# Editing a nanobody against a phytase-like protein

The target is a phytase-like domain-containing protein from Enterobacterales, and the sequence used may cover just one of its domains. The site is a strand near the end of that sequence, together with a nearby helix and surrounding loops. The binder is a nanobody of 124 residues.

Target sequence: MQSTLDIDGKSKKQARFTRLVSFDPATGKTAMYGYPIDGEAYSKNSDAKIGDIVAIDNQHLLLIEQGTNKNDAMRNLVYKVDLRPATELSAFDKPGDYPEFDDKKTLAQRGIKLAAKSLVVDLRQLGWQQEKAEGLALIDNRMLAVTNDNDFGVKAVMQNPVEGKKRKDYRVTDQGTLTVDDKPVATTIGLKPLKKPEVDSELWIVTLAEPLK

Starting nanobody: QVQLQESGGGLVQAGGSLKLSCTASGLTSDINAMGWFRQIARKKREFVASIILSIGYTNYLDSVKGRFIISRDDAKNTLYLQMNSLKPEDTAVYYCAAARVAIIRRDRMLADYWGQGTQVTVSS

Predicted starting complex, target first:
């Protein structure tokens, strides 16, 4: 749940960005980064919702920003988010000091930078008609799955798996192919729907013109 | 340019079979589904069958399920529709289609590209 915050419940002031929280289960550490909402598109920044988030790697993710714009038209946008320029925000934990309410000039003066984002796909432009896109999965470097029903999803399956090897033994190259023990293998990754679609449920598979990495 | 060319249409008696072909050229890397639609005179095109290229998932219009079989030959960039147990109501112009978005759902495809069509006529 990654919507903008109303810090004290009494303020009518809208936060200008939201925090993305990462958790590293190996170390137990968290980190916080600012995600810039497309504020000019909405009547209120709280009209923007984060539909789903998926990691590309430790420094990049995909997320869905969606909501009704100023003109009552729905937005469903998939962004690639680059966390590398973003200031780690955990130290900003005191009321009255939250940078979410600073304008761009004040953020610059404080040396606070937000994550960068670039549009990957506009689902409405491709014909998406549901109010919400609720599920997002990265299939490979050029392929996404998007659904309006989180219970309807896809499962990655190994095709021609190497005998005696488990999923953890495979590595993915920058071209989306697989290796085992640093050697190319014939194994590929396919998709299997987890269950039949319901009447109003859709699973979209979108192939991108440009690779993500 | 994506170009789709159908062939294999013609006249056939009810109960007979016909195999349509669609040769594709210029497919871009973002094309993820191909399929068949048909159009009865003075009606809108209706979905017949589709295949998702990346995973091989097929879907069919209910009235053709069990009678029609979509398939493809990747080496020849050719999509097929094997039509068995044909009925007079299957008479239509059949169109090959390609799409950037693949949808796993009942009887639907968002076609971006179309072929010219091939006439199938089923006589009683």
């Amino acid at each position: 749940m990654q919507s903008t915050l109303d810090i004290d419940g009494k303020s009518k002031k809208q936060a200008r960005f939201t925090r993305l929280v990462s958790f590293d289960p190996a170390t137990g550490k968290t980190a916080m980064y600012g995600y810039p909402i497309d504020g000019e598109a909405y009547s209120k920044n709280s009209d923007a919702k984060i539909g789903d988030i998926v990691a590309i790697d430790n420094q990049h993710l995909l997320l869905i920003e969606q909501g009704t714009n100023k003109n009552d038209a729905m937005r469903n946008l998939v962004y690639k988010v680059d966390l590398r320029p973003a200031t780690e925000l955990s130290a900003f934990d005191k009321p009255g000091d939250y940078p979410e309410f600073d304008d761009k000039k004040t953020l610059a003066q404080r040396g606070i930078k937000l994550a960068a984002k670039s549009l990957v796909v506009d689902l409405r432009q491709l014909g998406w008609q549901q109010e919400k896109a609720e599920g997002l999965a990265l299939i490979d470097n050029r392929m996404l799955a998007v659904t309006n029903d989180n219970d309807f999803g896809v499962k990655a399956v190994m095709q021609n798996p190497v005998e005696g090897k488990k999923r953890k033994d495979y590595r993915v190259t920058d071209q989306g192919t697989l290796t085992v023990d640093d050697k190319p293998v014939a194994t590929t990754i396919g998709l299997k729907p987890l269950k039949k679609p319901e009447v109003d449920s859709e699973l979209w598979i979108v192939t991108l013109a440009e690779p993500l990495k | 340019q994506v170009q789709l060319q159908e062939s294999g249409g013609g006249l056939v008696q009810a109960g007979g079979s016909l195999k349509l072909s669609c040769t594709a050229s210029g497919l871009t890397s973002d094309i993820n589904a191909m399929g068949w639609f048909r159009q009865i005179a003075r009606k809108k095109r209706e979905f017949v069958a589709s295949i998702i290229l990346s995973i091989g998932y097929t879907n069919y219009l209910d009235s053709v399920k069990g009678r029609f079989i979509i398939s493809r030959d990747d080496a020849k960039n050719t999509l097929y529709l094997q039509m068995n147990s044909l009925k007079p109501e299957d008479t239509a112009v059949y169109y090959c289609a390609a799409a950037r978005v693949a949808i796993i759902r009942r009887d639907r495809m968002l076609a971006d590209y179309w072929g010219q069509g091939t006439q199938v006529t089923v006589s009683s």

Residues are numbered sequentially along each chain, without an antibody numbering scheme. Nothing was measured: all structures and outcomes here are computed predictions.

In the starting model, the binder's CDR3 loop lay along the target strand, with backbone hydrogen bonds from binder A102 and I104 to target I205 and L203. Each candidate carried one or more swaps in the binder and was compared with the template, the best design up to that point.

## N32S, I103V and L110E

In CDR1, N32 hydrogen-bonded to target T207 and the backbone of I205, while I103 and L110 in CDR3 rested against target W204. Together, these swaps were a predicted loss for binding. The candidate could not be placed reliably on the target. Shortened side chains and a new charge beside the tryptophan were all plausible causes.

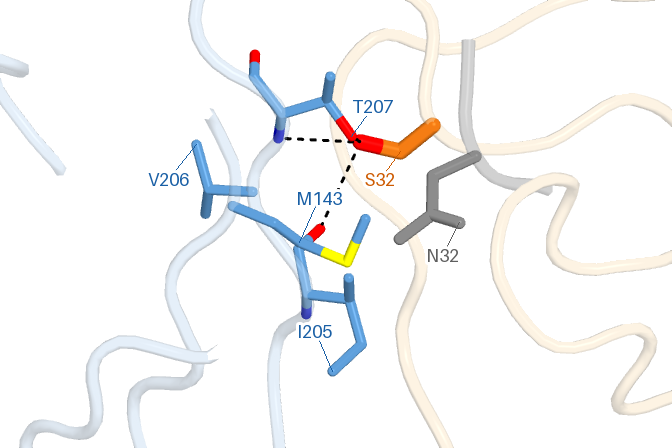
N32S is shown near target M143, I205, V206 and T207, with the old side chain gray, the new one orange and target residues blue. In every panel, a dashed line is a polar contact in that particular model; the text counts only contacts that most of the models share.

## V101L

V101 in CDR3 sat against target L126 and W204. Given leucine here, the binder was expected to bind far worse. No dependable bound arrangement emerged. Leucine is just as hydrophobic but longer and differently branched, so the likely problem was shape.

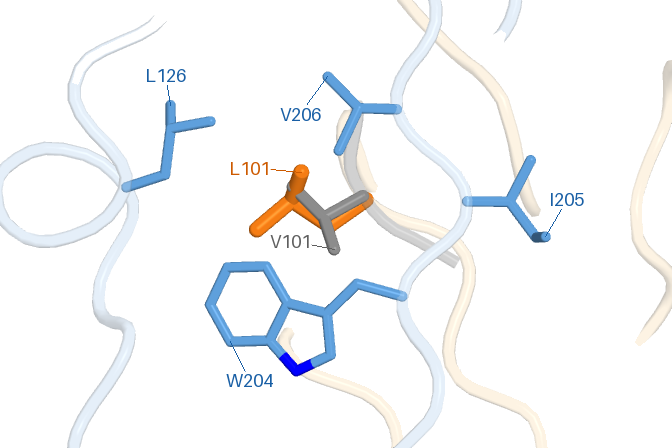
V101L is shown with target L126, W204, I205 and V206.

## I104V

I104 paired its backbone with target L203 and laid its side chain against L203 and I205. In the I104V variant, the modelled interaction was strengthened. Valine kept the same contacts, which left the gain unexplained. Both residues are beta-branched and suit an extended strand. This candidate became the template.

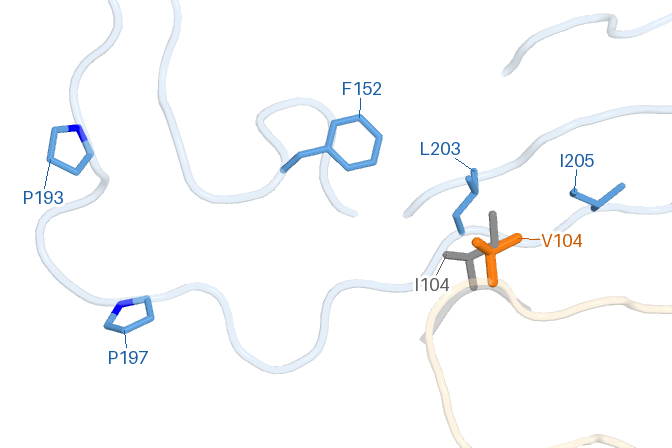
I104V is shown with target F152, P193, P197, L203 and I205.

## S29Y and R105N

S29 in CDR1 hydrogen-bonded to target R142, whereas R105 in CDR3 had no lasting contact. The pair was a predicted gain for binding. Y29 traded the hydrogen bond for packing against R142 and T207. N105 hydrogen-bonded to the backbone of target S201 and L203 and leaned on E202.

A short amide suits exposed backbone and may have anchored this end of the strand, although neither swap was tested alone. Both were carried into the new template.

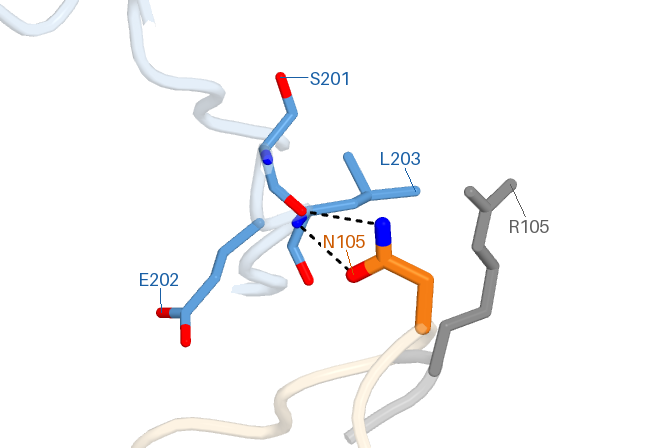
R105N is shown with target S201, E202 and L203.

## R100N and V101L

R100 only grazed target L126, I205 and T207, while V101 was seated against L126 and W204. With both swaps, the binder was expected to bind much worse. Its position on the target became uncertain. V101L alone had behaved similarly, so little could be learned about R100N.

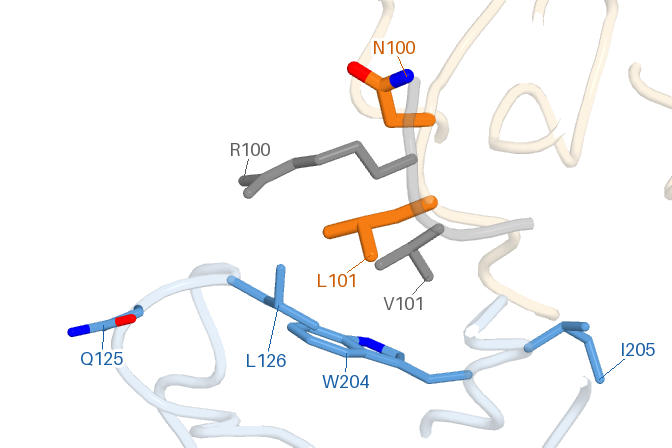
V101L and R100N are shown with target Q125, L126, W204 and I205.

## V104I

This swap restored the original isoleucine where V104 touched target L203 and I205. In this variant, the predicted interaction was essentially preserved. Backbone pairing and packing were unchanged. Valine's earlier advantage therefore seemed modest or dependent on its neighbours, and the template kept V104.

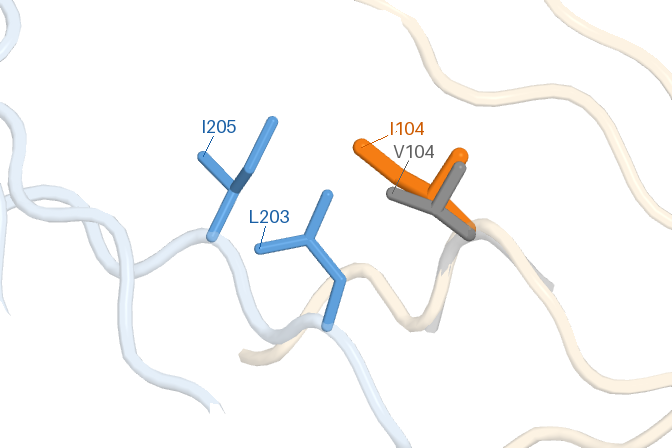
V104I is shown with target L203 and I205, with the old binder laid onto the new pose.

## Y29R, N105T and L110F

Y29 lay against target R142 and T207, N105 bonded to the backbone of S201 and L203, and L110 touched G127 and W204. The combination was a large predicted loss for binding. No trustworthy complex was obtained. Threonine may have been too short to replace the amide, or phenylalanine too bulky beside W204, but the three effects could not be separated.

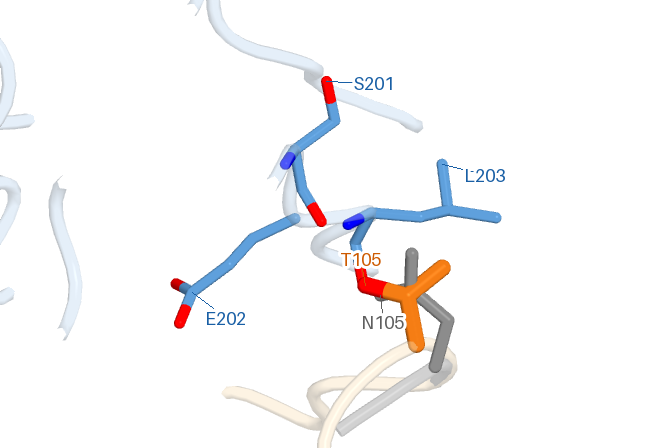
N105T is shown with target S201, E202 and L203, with the variant laid onto the earlier design's pose.

## N32R

In this template, N32 made only faint contact with target M143, I205 and T207. Given arginine there, the binder was expected to bind worse. R32 pressed against T207 and hydrogen-bonded to it, but binder Y29 lost its packing on target R142. The long side chain may have unsettled CDR1. A new hydrogen bond did not guarantee a better design.

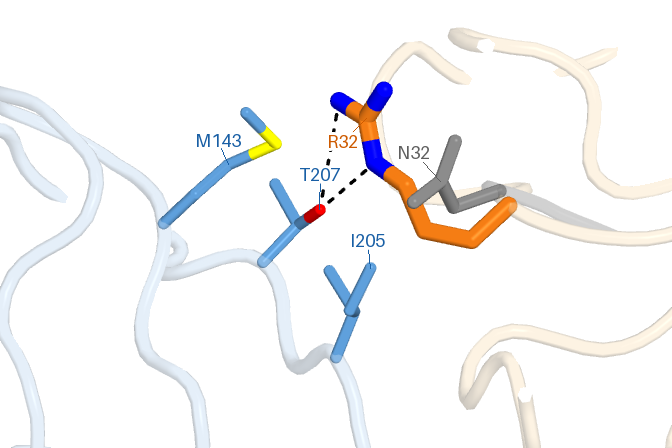
N32R is shown with target M143, I205 and T207.

## D30S, V101F and I103V

D30 in CDR1 brushed target T207, V101 touched L126 and W204, and I103 also met W204. In this variant, the computed interaction was greatly weakened. The binder found no convincing placement. Phenylalanine at 101 was a reasonable suspect, since even leucine had fitted poorly, though the other swaps may have contributed.

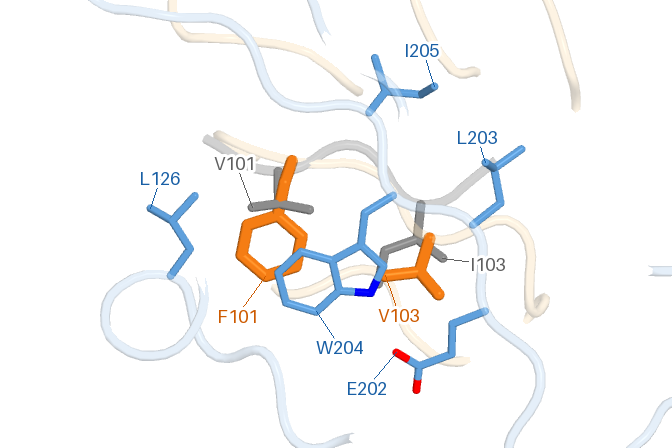
V101F and I103V are shown with target L126, E202, L203, W204 and I205.

## I103Q and N105Q

I103 covered part of target W204, and N105 bonded to the backbone of S201 and L203. The two glutamines were a major predicted loss for binding. Q103 stayed against W204 and gained a hydrogen bond to target E202, while Q105 merely rested on L203, without the backbone bonds. Binder R108 lost its salt bridge to E202, and Y29 shifted from target R142 to L208.

The longer amide at 105 probably overshot its partners, and Q103 may have competed with R108 for E202.

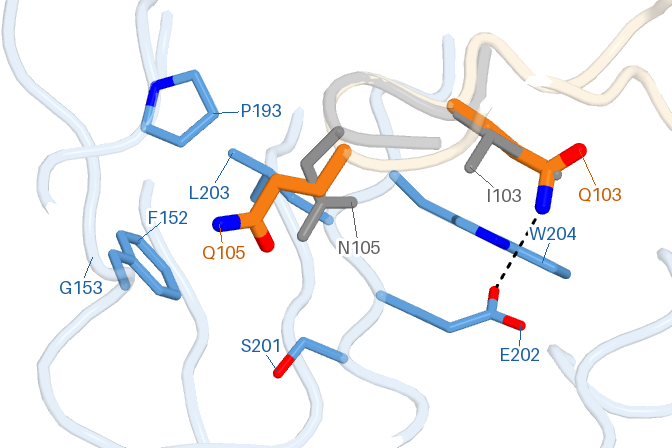
N105Q and I103Q are shown with target F152, G153, P193, S201, E202, L203 and W204, with the old binder laid onto the new pose.

## I103V and V104I

I103 faced target W204, while V104 faced L203 and I205. With these swaps, the binder was expected to bind less well. Both positions kept their partners, although binder Y29 came off target R142. Because V104I alone had been neutral, I103V was the likelier cause, perhaps because valine covered less of the tryptophan ring.

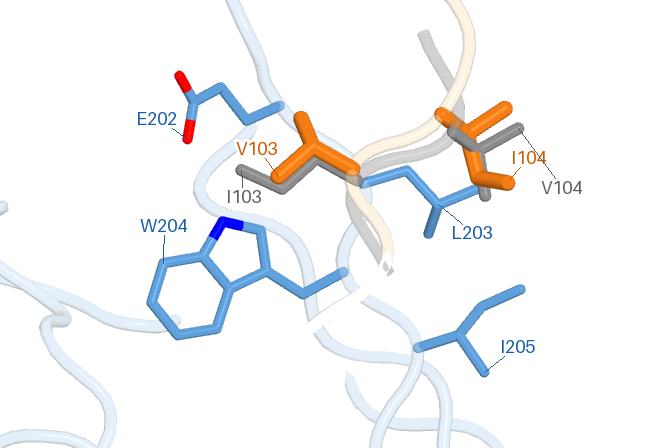
V104I and I103V are shown with target E202, L203, W204 and I205.

## V101M and L110I

Both V101 and L110 touched target W204, with V101 also meeting L126 and L110 meeting G127. In this variant, the modelled interaction was sharply weakened. All those contacts survived, and M101 even reached target V206, so the contacts did not explain the loss. It did fit the pattern of larger residues faring badly at 101, although L110I could have shared the blame.

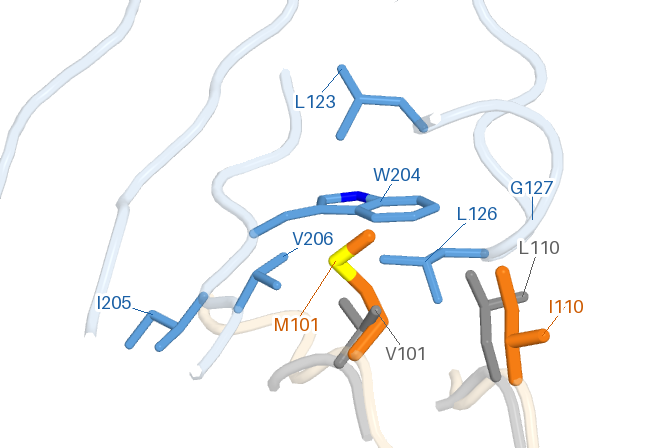
V101M and L110I are shown with target L123, L126, G127, W204, I205 and V206.

## V101L, R108G and L110R

V101 and L110 flanked target W204, and R108 formed a salt bridge with E202. These swaps were a large predicted loss for binding. The model settled on no reliable complex. Glycine could not supply the salt bridge, and arginine brought charge to a hydrophobic contact, but V101L alone might have accounted for the result.

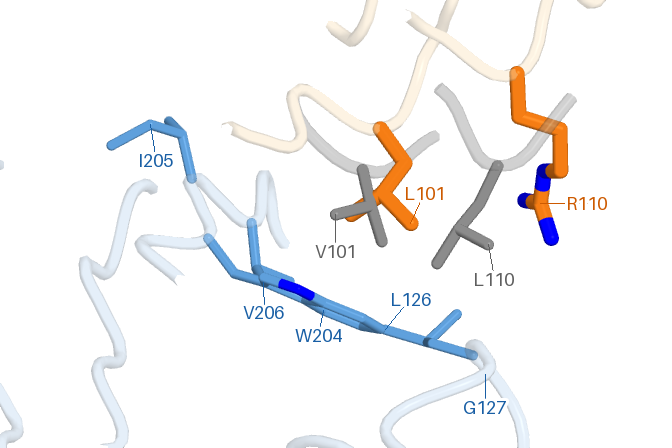
V101L and L110R are shown with target L126, G127, W204, I205 and V206.

## S54D, R100Y and R106K

S54 in CDR2 lay against target M143, and R100 skimmed L126, I205 and T207. R106 in CDR3 formed a salt bridge with target D200 and leaned on E202, close to the like-charged K196. Given all three swaps, the binder was expected to bind worse.

D54 hardly reached M143, and Y100 only brushed I205. K106 stayed on E202 and bonded to the backbone of target V199, but lacked the salt bridge. Binder Y29 also left R142. Losing that bridge, or placing a charge beside methionine, may have been costly.

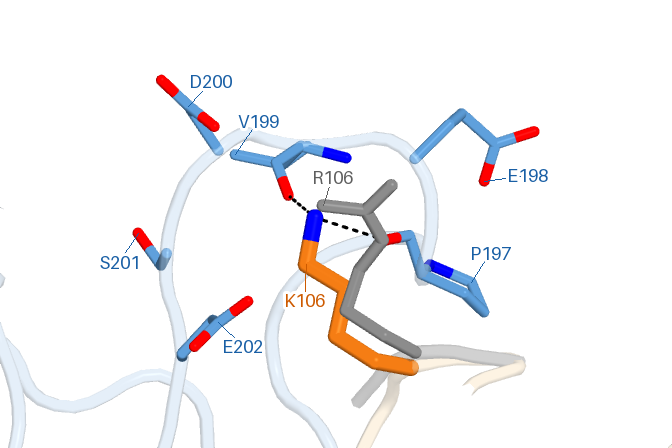
R106K is shown with target P197, E198, V199, D200, S201 and E202, with the old binder laid onto the new pose.

## R100K

R100 had only glancing contact with target L126, I205 and T207. In the R100K variant, the predicted interaction was about the same. K100 just reached I205. Elsewhere in the binder, Y29 moved from target R142 to L208, Y57 gained contact with P193, and N105 let go of S201 and E202.

Lysine probably sufficed because it kept the charge at a peripheral position. The result also suggested that Y29 leaving R142 was not enough to explain earlier losses. The template stayed unchanged.

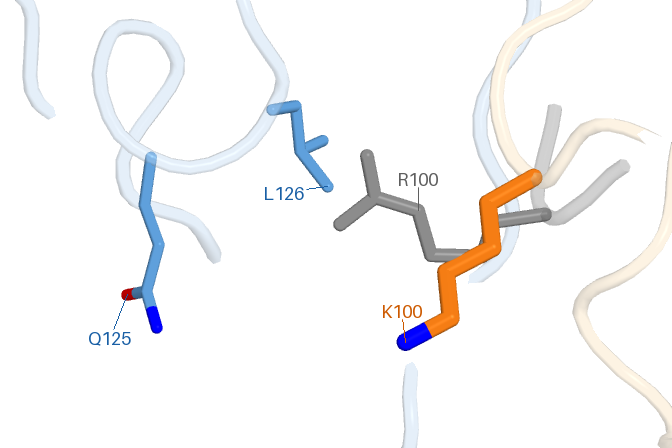
R100K is shown with target Q125 and L126.

## Y29R, I55L and Y57Q

Y29 rested on target R142 and T207. In CDR2, I55 scarcely reached I205, and Y57 had no persistent partner. Together, these swaps were a predicted gain for binding. L55 settled against I205, binder R100 made firmer contact with target L126, and Q57 remained free. R29 lay against R142 despite their shared positive charge.

Arginines can stack, and leucine's shape may have suited I205 better, but no swap could be credited individually. Y29R had also appeared in an earlier large loss, a reminder that a combination says little about each member. All three swaps were kept.

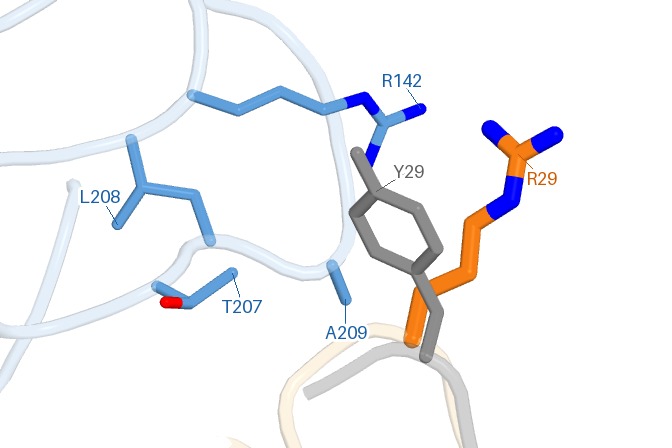
Y29R is shown with target R142, T207, L208 and A209.

## The final design

That candidate was the best overall, differing from the start by S29R, I55L, Y57Q, I104V and R105N. It was predicted to bind far better than the starting nanobody, with moderate confidence in the modelled interface.

Final nanobody: QVQLQESGGGLVQAGGSLKLSCTASGLTRDINAMGWFRQIARKKREFVASIILSLGQTNYLDSVKGRFIISRDDAKNTLYLQMNSLKPEDTAVYYCAAARVAIVNRDRMLADYWGQGTQVTVSS

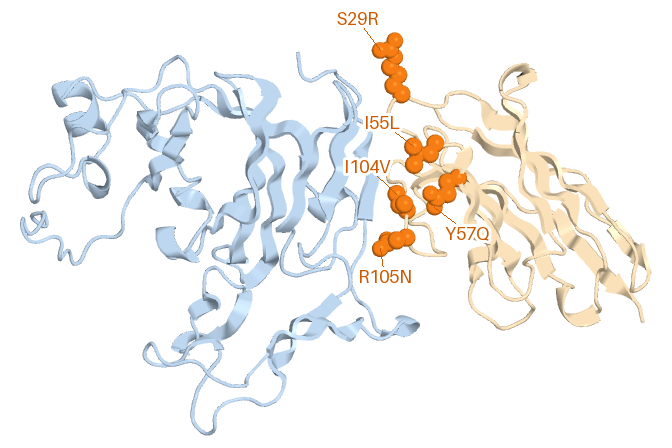
The whole final complex is shown with the target pale blue, the binder pale orange and the side chains that differ from the start as orange spheres.

## What this target wants

The predictions favored a CDR3 that paired with the target strand, through backbone bonds from binder A102 to I205 and from V104 to L203. Around target W204, they favored hydrophobic side chains of particular sizes: valine at binder position 101, isoleucine at 103 and, less certainly, leucine at 110. Position 104 accepted valine or isoleucine against L203 and I205.

Toward the target's acidic loop, the favored designs had a short amide at binder 105 for the backbone of S201 and L203, and arginines at 106 and 108 beside E202. At the edges, the best design placed R29 on target R142, N32 on T207, S54 on M143 and L55 on I205. Most of these choices were never tested singly.

The predictions argued most clearly against enlarging binder V101. They also disfavored arginine at 32 and, more tentatively, a shorter or polar residue at 103, a replacement for N105, or a charge at 110. Extra contacts alone were a poor guide, since several candidates gained them while their predicted binding fell.